Stepwise replacements in a minibinder against UPF0122 protein GXX47_01310

The target is UPF0122 protein GXX47_01310, from Bacillota.

Target sequence: MIDQTVHMGLLFDFYGQLLTEKQRLFFSLYHQDDLSLGEIAEQYGVTRQAVYDIIQRSQKTLINFEEKLGLIKRHIRQREQLERLQKKLKELADELAQTAASMPWQKQLAEAQALLAELIEEF

Starting binder, 66 residues: MTVDEIIELMRRSPEFARFFYDMAREVEERVEELDEDGDGEDAEDYREQLRILRALLERYPEAAAQ

Computed backbone of the complex, before any changes:
Amino acid sequence: MIDQTVHMGLLFDFYGQLLTEKQRLFFSLYHQDDLSLGEIAEQYGVTRQAVYDIIQRSQKTLINFEEKLGLIKRHIRQREQLERLQKKLKELADELAQTAASMPWQKQLAEAQALLAELIEEF
Amino acid sequence: MTVDEIIELMRRSPEFARFFYDMAREVEERVEELDEDGDGEDAEDYREQLRILRALLERYPEAAAQ
Repeated sequence: MIDQTVHMGLLFDFYGQLLTEKQRLFFSLYHQDDLSLGEIAEQYGVTRQAVYDIIQRSQKTLINFEEKLGLIKRHIRQREQLERLQKKLKELADELAQTAASMPWQKQLAEAQALLAELIEEF
Repeated sequence: MTVDEIIELMRRSPEFARFFYDMAREVEERVEELDEDGDGEDAEDYREQLRILRALLERYPEAAAQ
């Protein structure tokens, strides 16, 4: 894992609906809202150890889902393919701008680039 | 992901649906182990997990028939 916080965010985005209500609450407070274990414990009237145990079990549960289902891995691969396509369209647009004066092709290519950019941002 | 999206993946992939069925069985077995050991309080988290998995599987009735 390059960045544990980023990875936990993706796990929660993909699999968080499969956690229990308490697991989702404590996980999001800790990983998304950046509350400390002590702050969560004080707010909910439990020990810091109890908060940690719930969050740790939640993390293990989310990781197990990804190990079995691989949805994040597939998502990352598909995003990488889209970004490679975007780079190739940019290269083509740059080449056409140097050698061709055909305005219809440039407009269509710009429209394709805009659609792909929108798709990547939503992805 | 939404629950509806998860159900659609189960519908499109028997392997994905089998995973949730197998997981529900594993969690059920864990609940039984904890109840036998007298750790009923520890089992409650697993019972809640089992309820979530079973609710998901009920919305995909083909898996429930297995």

Every target-binder complex described here is a model, and every binding outcome is a prediction drawn from it rather than a measurement.

Step 1. The replacement is Q49E, in helix 3 of the binder, where the glutamine donates a hydrogen bond to the backbone of target L18. The variant scores above the starting design and becomes the incumbent. E49 forms a hydrogen bond with target Q23 and a salt bridge with target R57, while binder E48 loses its hydrogen bond to the backbone of target E21. A carboxylate suits a site flanked by an amide donor and a positive charge, and the new pairings probably outweigh the lost backbone bonds.

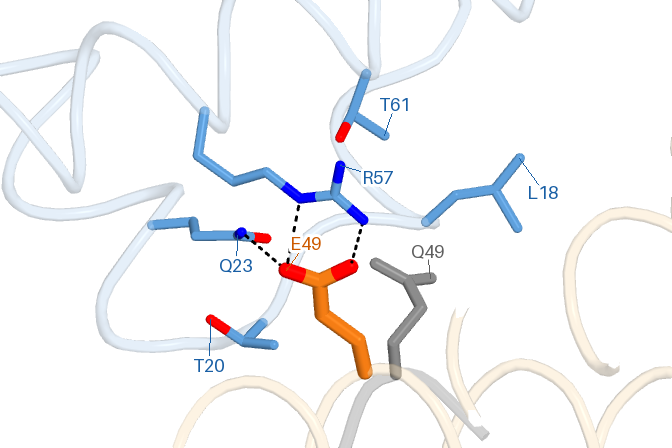
Q49E near target L18, Q23 and R57, with the old side chain in gray, the new one in orange and target residues in blue. Throughout, dashed lines are the polar contacts of just the one model drawn; the text follows the consensus of the predictions, so the two can differ.

Step 2. R30D reverses a charge in binder helix 2, at a position with no lasting contact to the target. Predicted affinity decreases, and R30 stays. D30 does form a salt bridge with target R57, so the contacts alone do not explain the loss. One possibility is that R57, already paired with binder E49, has little to gain from another acid, while aspartate is less favorable than arginine in a helix.

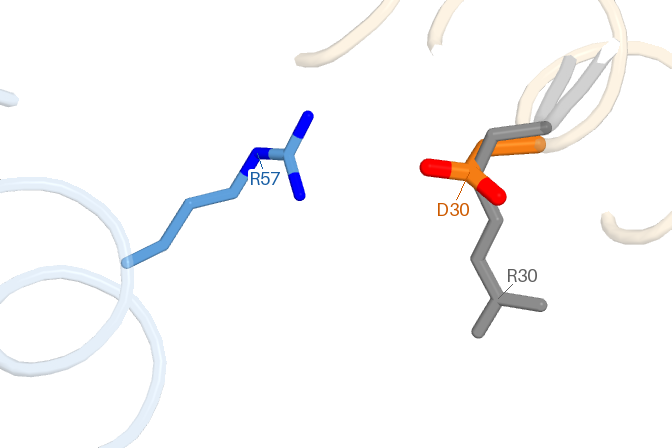
R30D shown with target R57.

Step 3. F19M, also in helix 2, replaces an aromatic ring that lies against target N64, F65 and K68. This variant is predicted to bind more weakly than the incumbent and is dropped. M19 reaches only target L69. Binder F16 picks up target L71 and binder M23 picks up target K68 and L69, but binder F20 leaves target F65, and both the salt bridge from binder D45 to target K22 and the hydrogen bond from binder E49 to target Q23 disappear. The broad, rigid ring seems to hold the binder in a position that a flexible methionine cannot maintain.

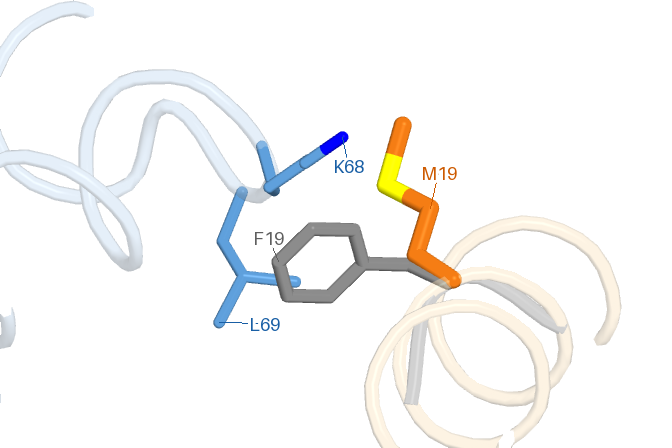
F19M beside target K68 and L69, with the old binder laid onto the new pose.

Step 4. I6K+L9F+F16H changes three hydrophobic binder residues. In helix 1, I6 touches target L18 and L9 touches target L71; in helix 2, F16 touches target L69. The combination scores far below the incumbent and is discarded. The model cannot place this binder with confidence, so there are no new contacts to read. Adding charge, bulk and polarity together against a leucine-rich surface may be the trouble, but no single replacement can be blamed.

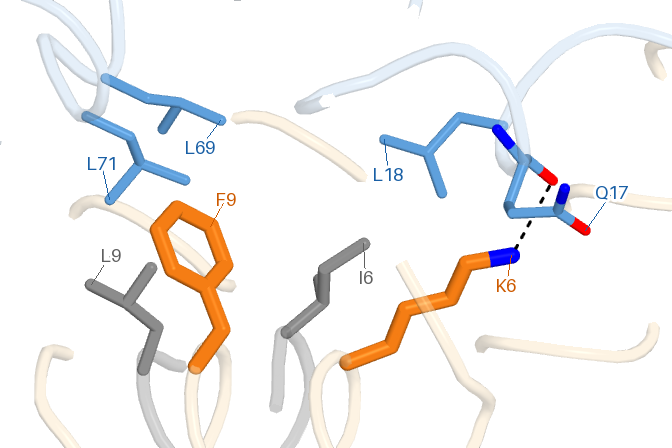
I6K and L9F with target Q17, L18, L69 and L71.

Step 5. I52V removes a methyl group from a helix 3 side chain that rests on target T20. Predicted affinity increases, and V52 joins E49 in the incumbent. The valine keeps T20 and adds target L18. It is still branched and nonpolar, and its smaller size probably lets it settle more snugly against this stretch of the target.

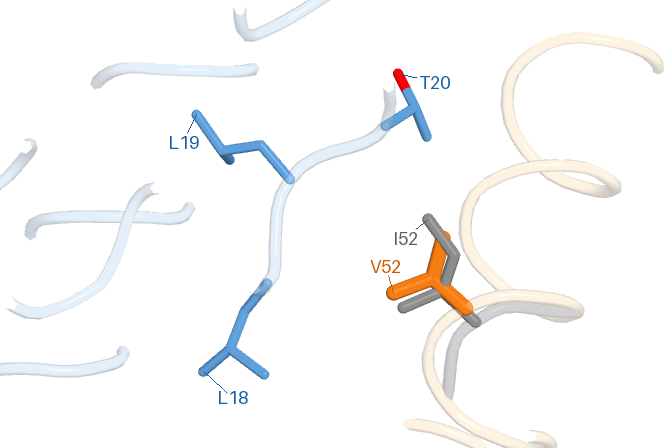
I52V alongside target L18, L19 and T20.

Step 6. The replacements are F19M+Y46W+E49H. In the incumbent, F19 covers target F65, K68 and L69, and Y46 lies along target R57. E49 touches target T20, hydrogen-bonds to Q23 and pairs with R57. The variant scores below the incumbent and is not kept. The binder sits differently: M19 retains only target L69, W46 grazes target N64, and H49 moves to target T61. Binder F16 and M23 gain the same contacts as in step 3, while binder M1, F20 and D45 lose target L71, F65 and K22, respectively. F19M was unfavorable alone, and giving up the interactions with R57 may add to the cost, though the shares cannot be separated.

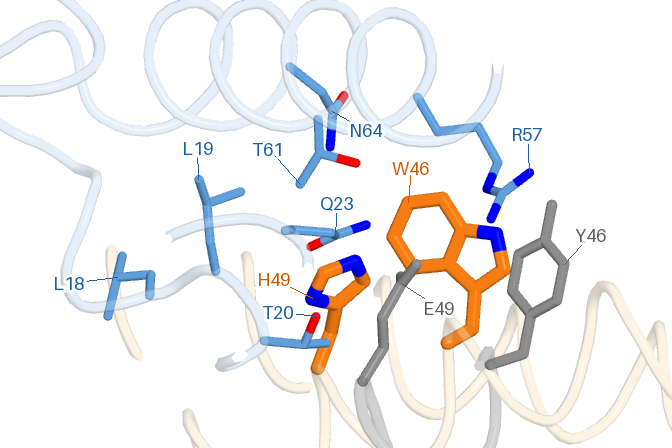
E49H and Y46W among target residues including T20, Q23, R57, T61 and N64.

Step 7. M1V+F20Q+L56S spans the binder. M1, in the N-terminal loop, makes a backbone-to-backbone hydrogen bond with target D13 and touches target L71. F20 in helix 2 contacts target L18, F65 and L69, and L56 in helix 3 only brushes target L18. Binding is predicted to be much weaker, so the incumbent stands. No reliable arrangement of the complex emerges. Turning two large nonpolar side chains polar could damage the interface, the binder's own core, or both.

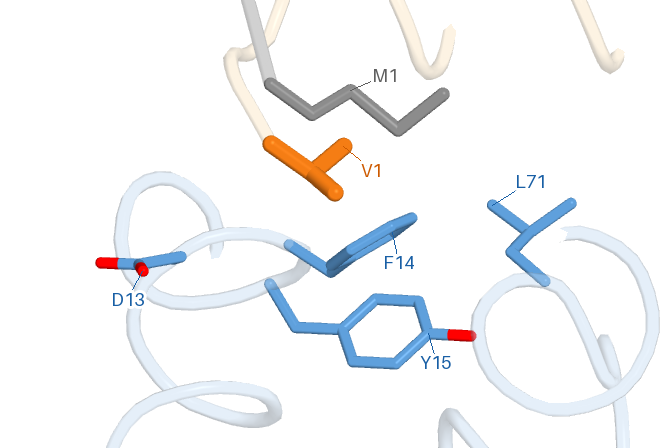
M1V near target D13, F14, Y15 and L71, with the variant laid onto the earlier design's pose.

Step 8. E48A shortens a helix 3 residue that leans on target T20. The variant scores about level with the incumbent, which keeps E48. Alanine still touches T20, suggesting that this contact needs only the base of the side chain and that the carboxylate contributes little in this design.

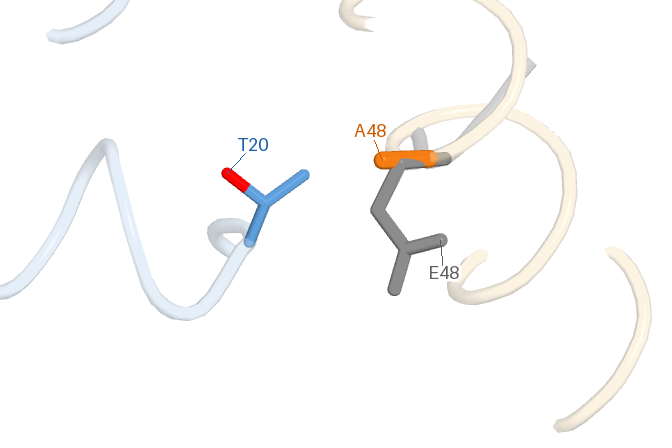
E48A next to target T20.

Step 9. F16A+M23H+D42K alters two helix 2 contacts, F16 with target L69 and M23 with target F65, together with D42 in helix 3, which has no persistent partner on the target. The variant is predicted to bind more tightly, and all three replacements enter the incumbent. A16 now only skims L69, H23 stays against F65, and K42 comes just within reach of target D53. Binder F20 loses its contact with F65. The histidine ring may suit its aromatic neighbor, and lysine removes a negative charge from the vicinity of D53, but none of the three is isolated. The large ring at binder position 16 is evidently dispensable in this combination.

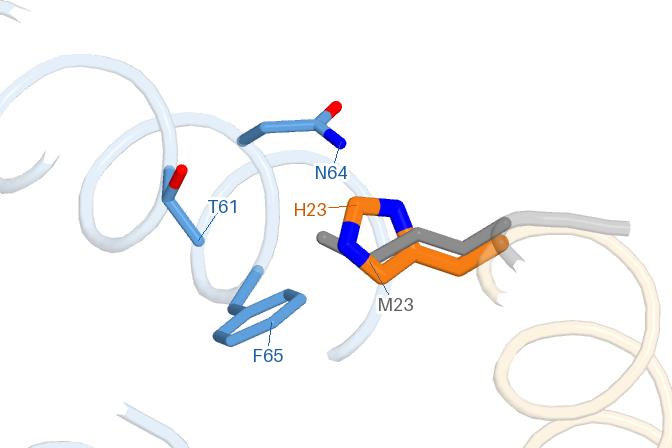
M23H with target T61, N64 and F65.

Step 10. L9E puts an acid in helix 1, where the leucine contacts target L71. Predicted affinity is essentially unchanged, and L9 is retained. E9 still touches L71 and adds a salt bridge with target R74. Binder F19 gains target N64 and binder F20 regains target F65, while binder M1 loses a backbone hydrogen bond to target F14. The glutamate's methylene groups may partly stand in for leucine, with the gains and losses roughly cancelling.

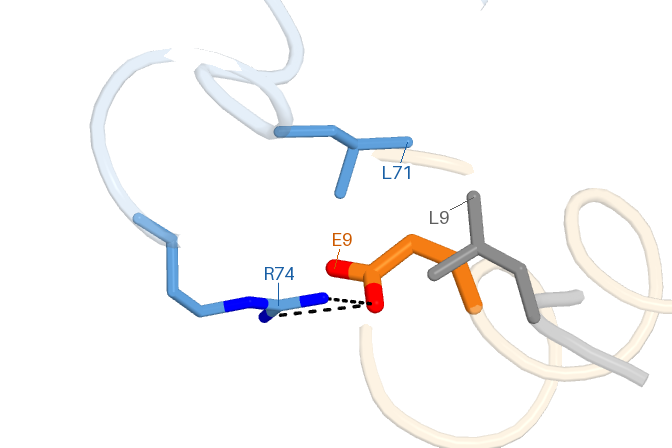
L9E with target L71 and R74.

Step 11. In I6H+E48A+A64I, binder I6 starts against target L18 and E48 against target T20, while A64 sits in the C-terminal loop without a regular target contact. The result is comparable to the incumbent, and nothing is carried forward. H6 keeps L18, adds target Y15 and hydrogen-bonds to the backbone of target F14, as binder M1 loses its own bond to that backbone. A48 still meets T20, and I64 finds no partner. Exchanging one hydrogen bond for another may explain the lack of a net gain.

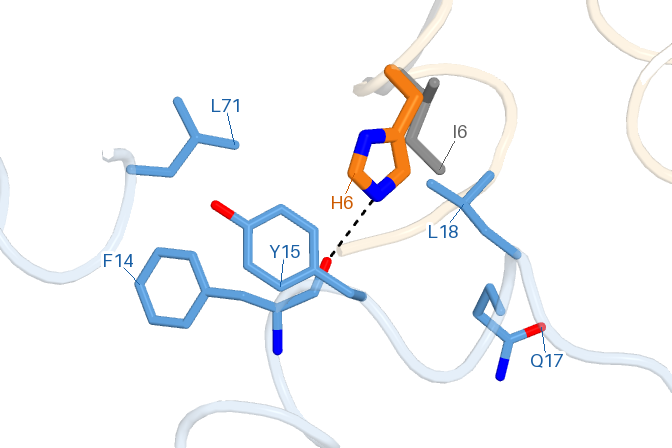
I6H among target F14, Y15, Q17, L18 and L71.

Step 12. L56A trims the helix 3 leucine that makes only glancing contact with target L18. Predicted affinity decreases sharply, and the replacement is rejected. The model no longer finds a dependable placement for the binder. So faint a target contact hardly explains so large a loss; more likely, L56 helps hold the binder's helices together and supports the residues that face the target. That would also fit step 7, which included L56S.

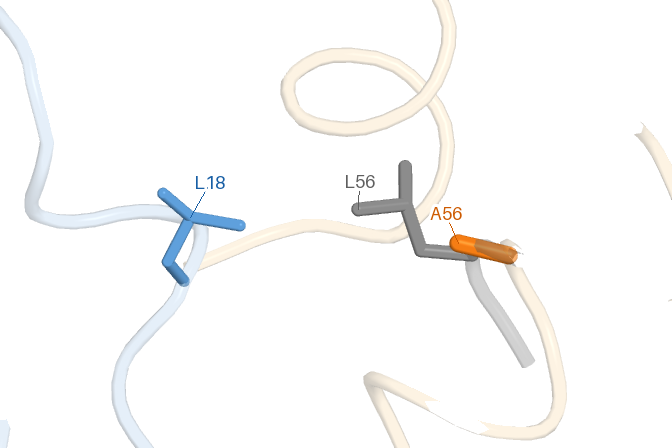
L56A near target L18, with the variant laid onto the earlier design's pose.

Step 13. R30D is tried on the present incumbent, where R30 still has no stable target partner. This time the variant scores about the same, and R30 remains. D30 again pairs with target R57, and binder K42 forms a salt bridge with target D53. That additional pair, unavailable in step 2, may offset a cost of the aspartate. In neither background does the bridge from D30 bring a predicted improvement.

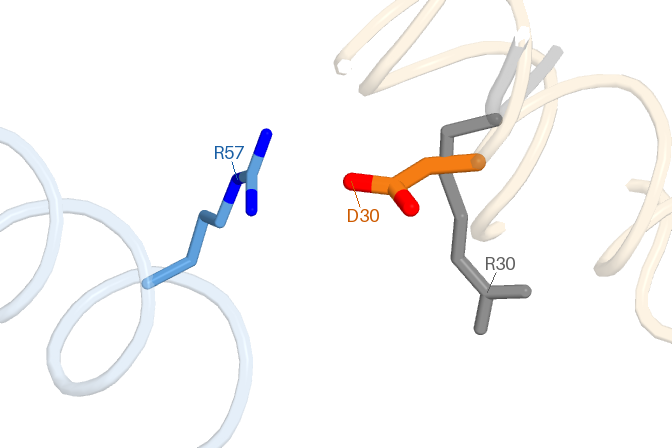
R30D and target R57 in the current background.

Step 14. I6H+R30D+E32R combines the helix 1 position that touches target L18 with two helix 2 positions that do not consistently touch the target. The variant is predicted to bind about as tightly as the incumbent and is set aside. H6 again contacts target Y15 and L18 and bonds to the backbone of target F14, D30 pairs with target R57, and R32 stays unengaged. These added polar interactions may only repay the cost of removing water from the groups involved.

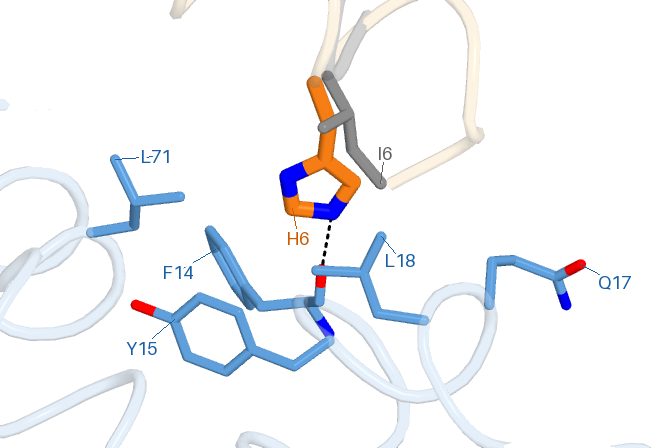
I6H with target F14, Y15, Q17, L18 and L71.

Step 15. V52A further shrinks the helix 3 residue that contacts target L18 and T20. It scores below the incumbent, so valine stays. Alanine holds neither contact. Together with step 5, this suggests a preferred size: isoleucine is somewhat too large, alanine too short, and valine the closest fit of the three.

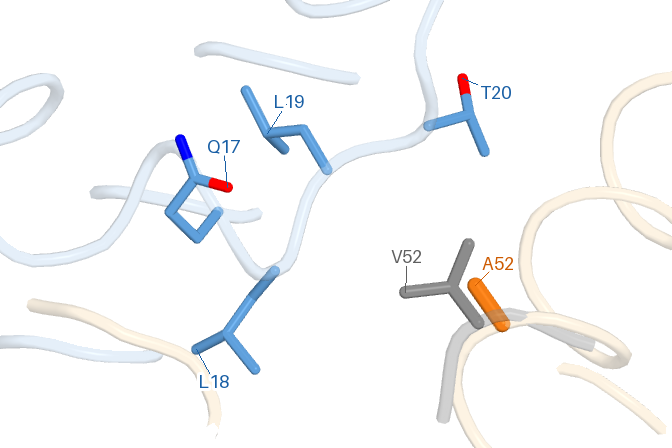
V52A beside target Q17, L18, L19 and T20.

Step 16. E49R reverses the charge of the helix 3 glutamate that touches target T20, hydrogen-bonds to Q23 and pairs with R57. A large decrease in predicted affinity follows, and E49 is kept. R49 abandons those partners to contact and hydrogen-bond with target T61, and binder V52 loses target T20. Repulsion from R57 probably drives the arginine away. Of the glutamine, glutamate, histidine and arginine tried here, only glutamate complements that positive charge.

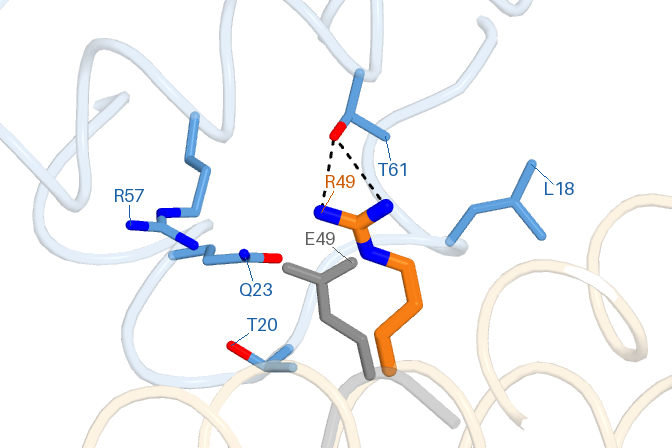
E49R with target L18, T20, Q23, R57 and T61.

Step 17. L9A+A16L+F20Y redistributes bulk across helices 1 and 2. Binder L9 touches target L71, A16 lightly meets target L69, and F20 contacts target L18 and L69. The variant is predicted to bind far more weakly and is not adopted. A9 loses L71, L16 makes fuller contact with L69, and Y20 keeps the partners of F20. The contacts explain little of so large a drop. A gap at position 9, crowding at 16 or a buried hydroxyl at 20 could each contribute.

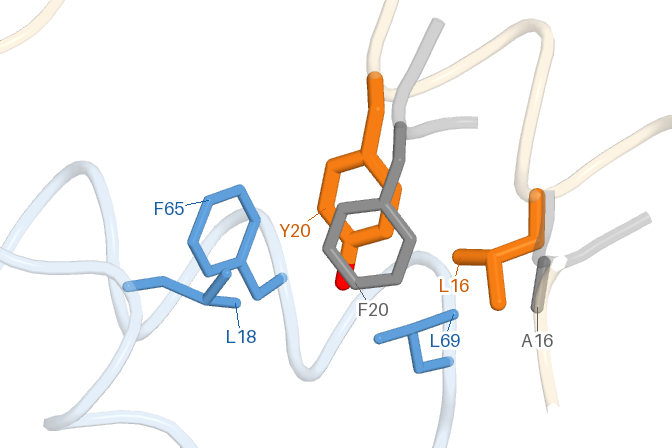
F20Y and A16L against target L18, F65 and L69.

Step 18. A55R introduces a long, charged side chain in helix 3, where the alanine makes no sustained contact with the target. Predicted affinity holds about even, and the incumbent is unchanged. R55 does not engage the target either, so this position probably lies outside the binding surface.

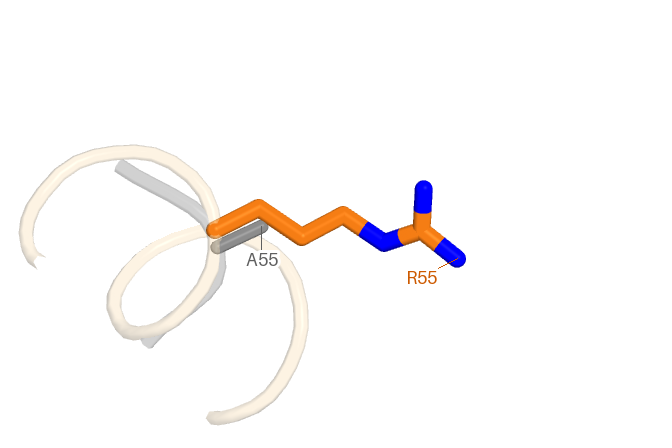
A55R, with no target residue close enough to be drawn.

The best design overall is the incumbent from step 9, carrying F16A+M23H+D42K+Q49E+I52V. It scores far above the start, and its interface is modeled with confidence.

Final sequence: MTVDEIIELMRRSPEAARFFYDHAREVEERVEELDEDGDGEKAEDYREELRVLRALLERYPEAAAQ

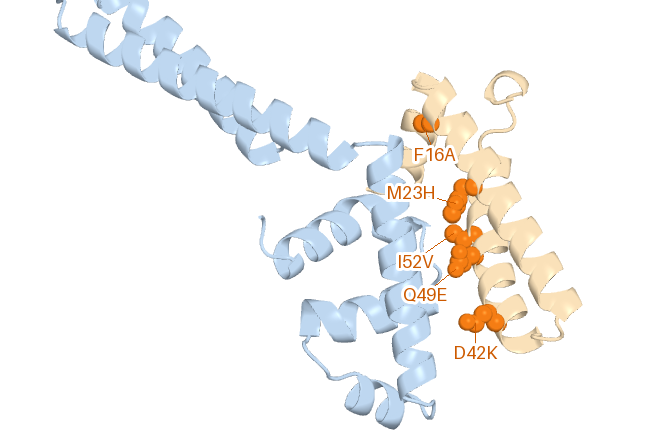
The whole final complex, with the target in pale blue, the binder in pale orange and the side chains that differ from the start as orange spheres.

The predictions favor a binder that covers the target's hydrophobic patch of F14, L18, F65, L69 and L71. Binder F19 and F20 supply aromatic rings at its center, with phenylalanine preferred to methionine at 19. Binder M1, I6 and L9 line the patch, and M1 also bonds to the backbone of target D13 and F14. Glutamate is tolerated at 9, as is histidine at 6 in the combinations tried. A16, H23 and K42 are favored as a set.

On the polar side, the models prefer an acid at binder position 49 to meet target Q23 and R57, and a small branched side chain at 52 against target L18 and T20. Binder D45 pairs with target K22 and binder Y46 lies along target R57, though neither was tested alone. Binder positions 48 and 55 appear permissive. Binder R12 remains close to the like charge of target R74, with untested consequences.

The predictions argue against a positive charge at binder position 49, shrinking 52 to alanine, trimming L56 despite its slight target contact, and making several of the hydrophobic contacts polar at once. They also give no reason to add a salt bridge for its own sake: those from binder positions 9 and 30 bring no predicted gain.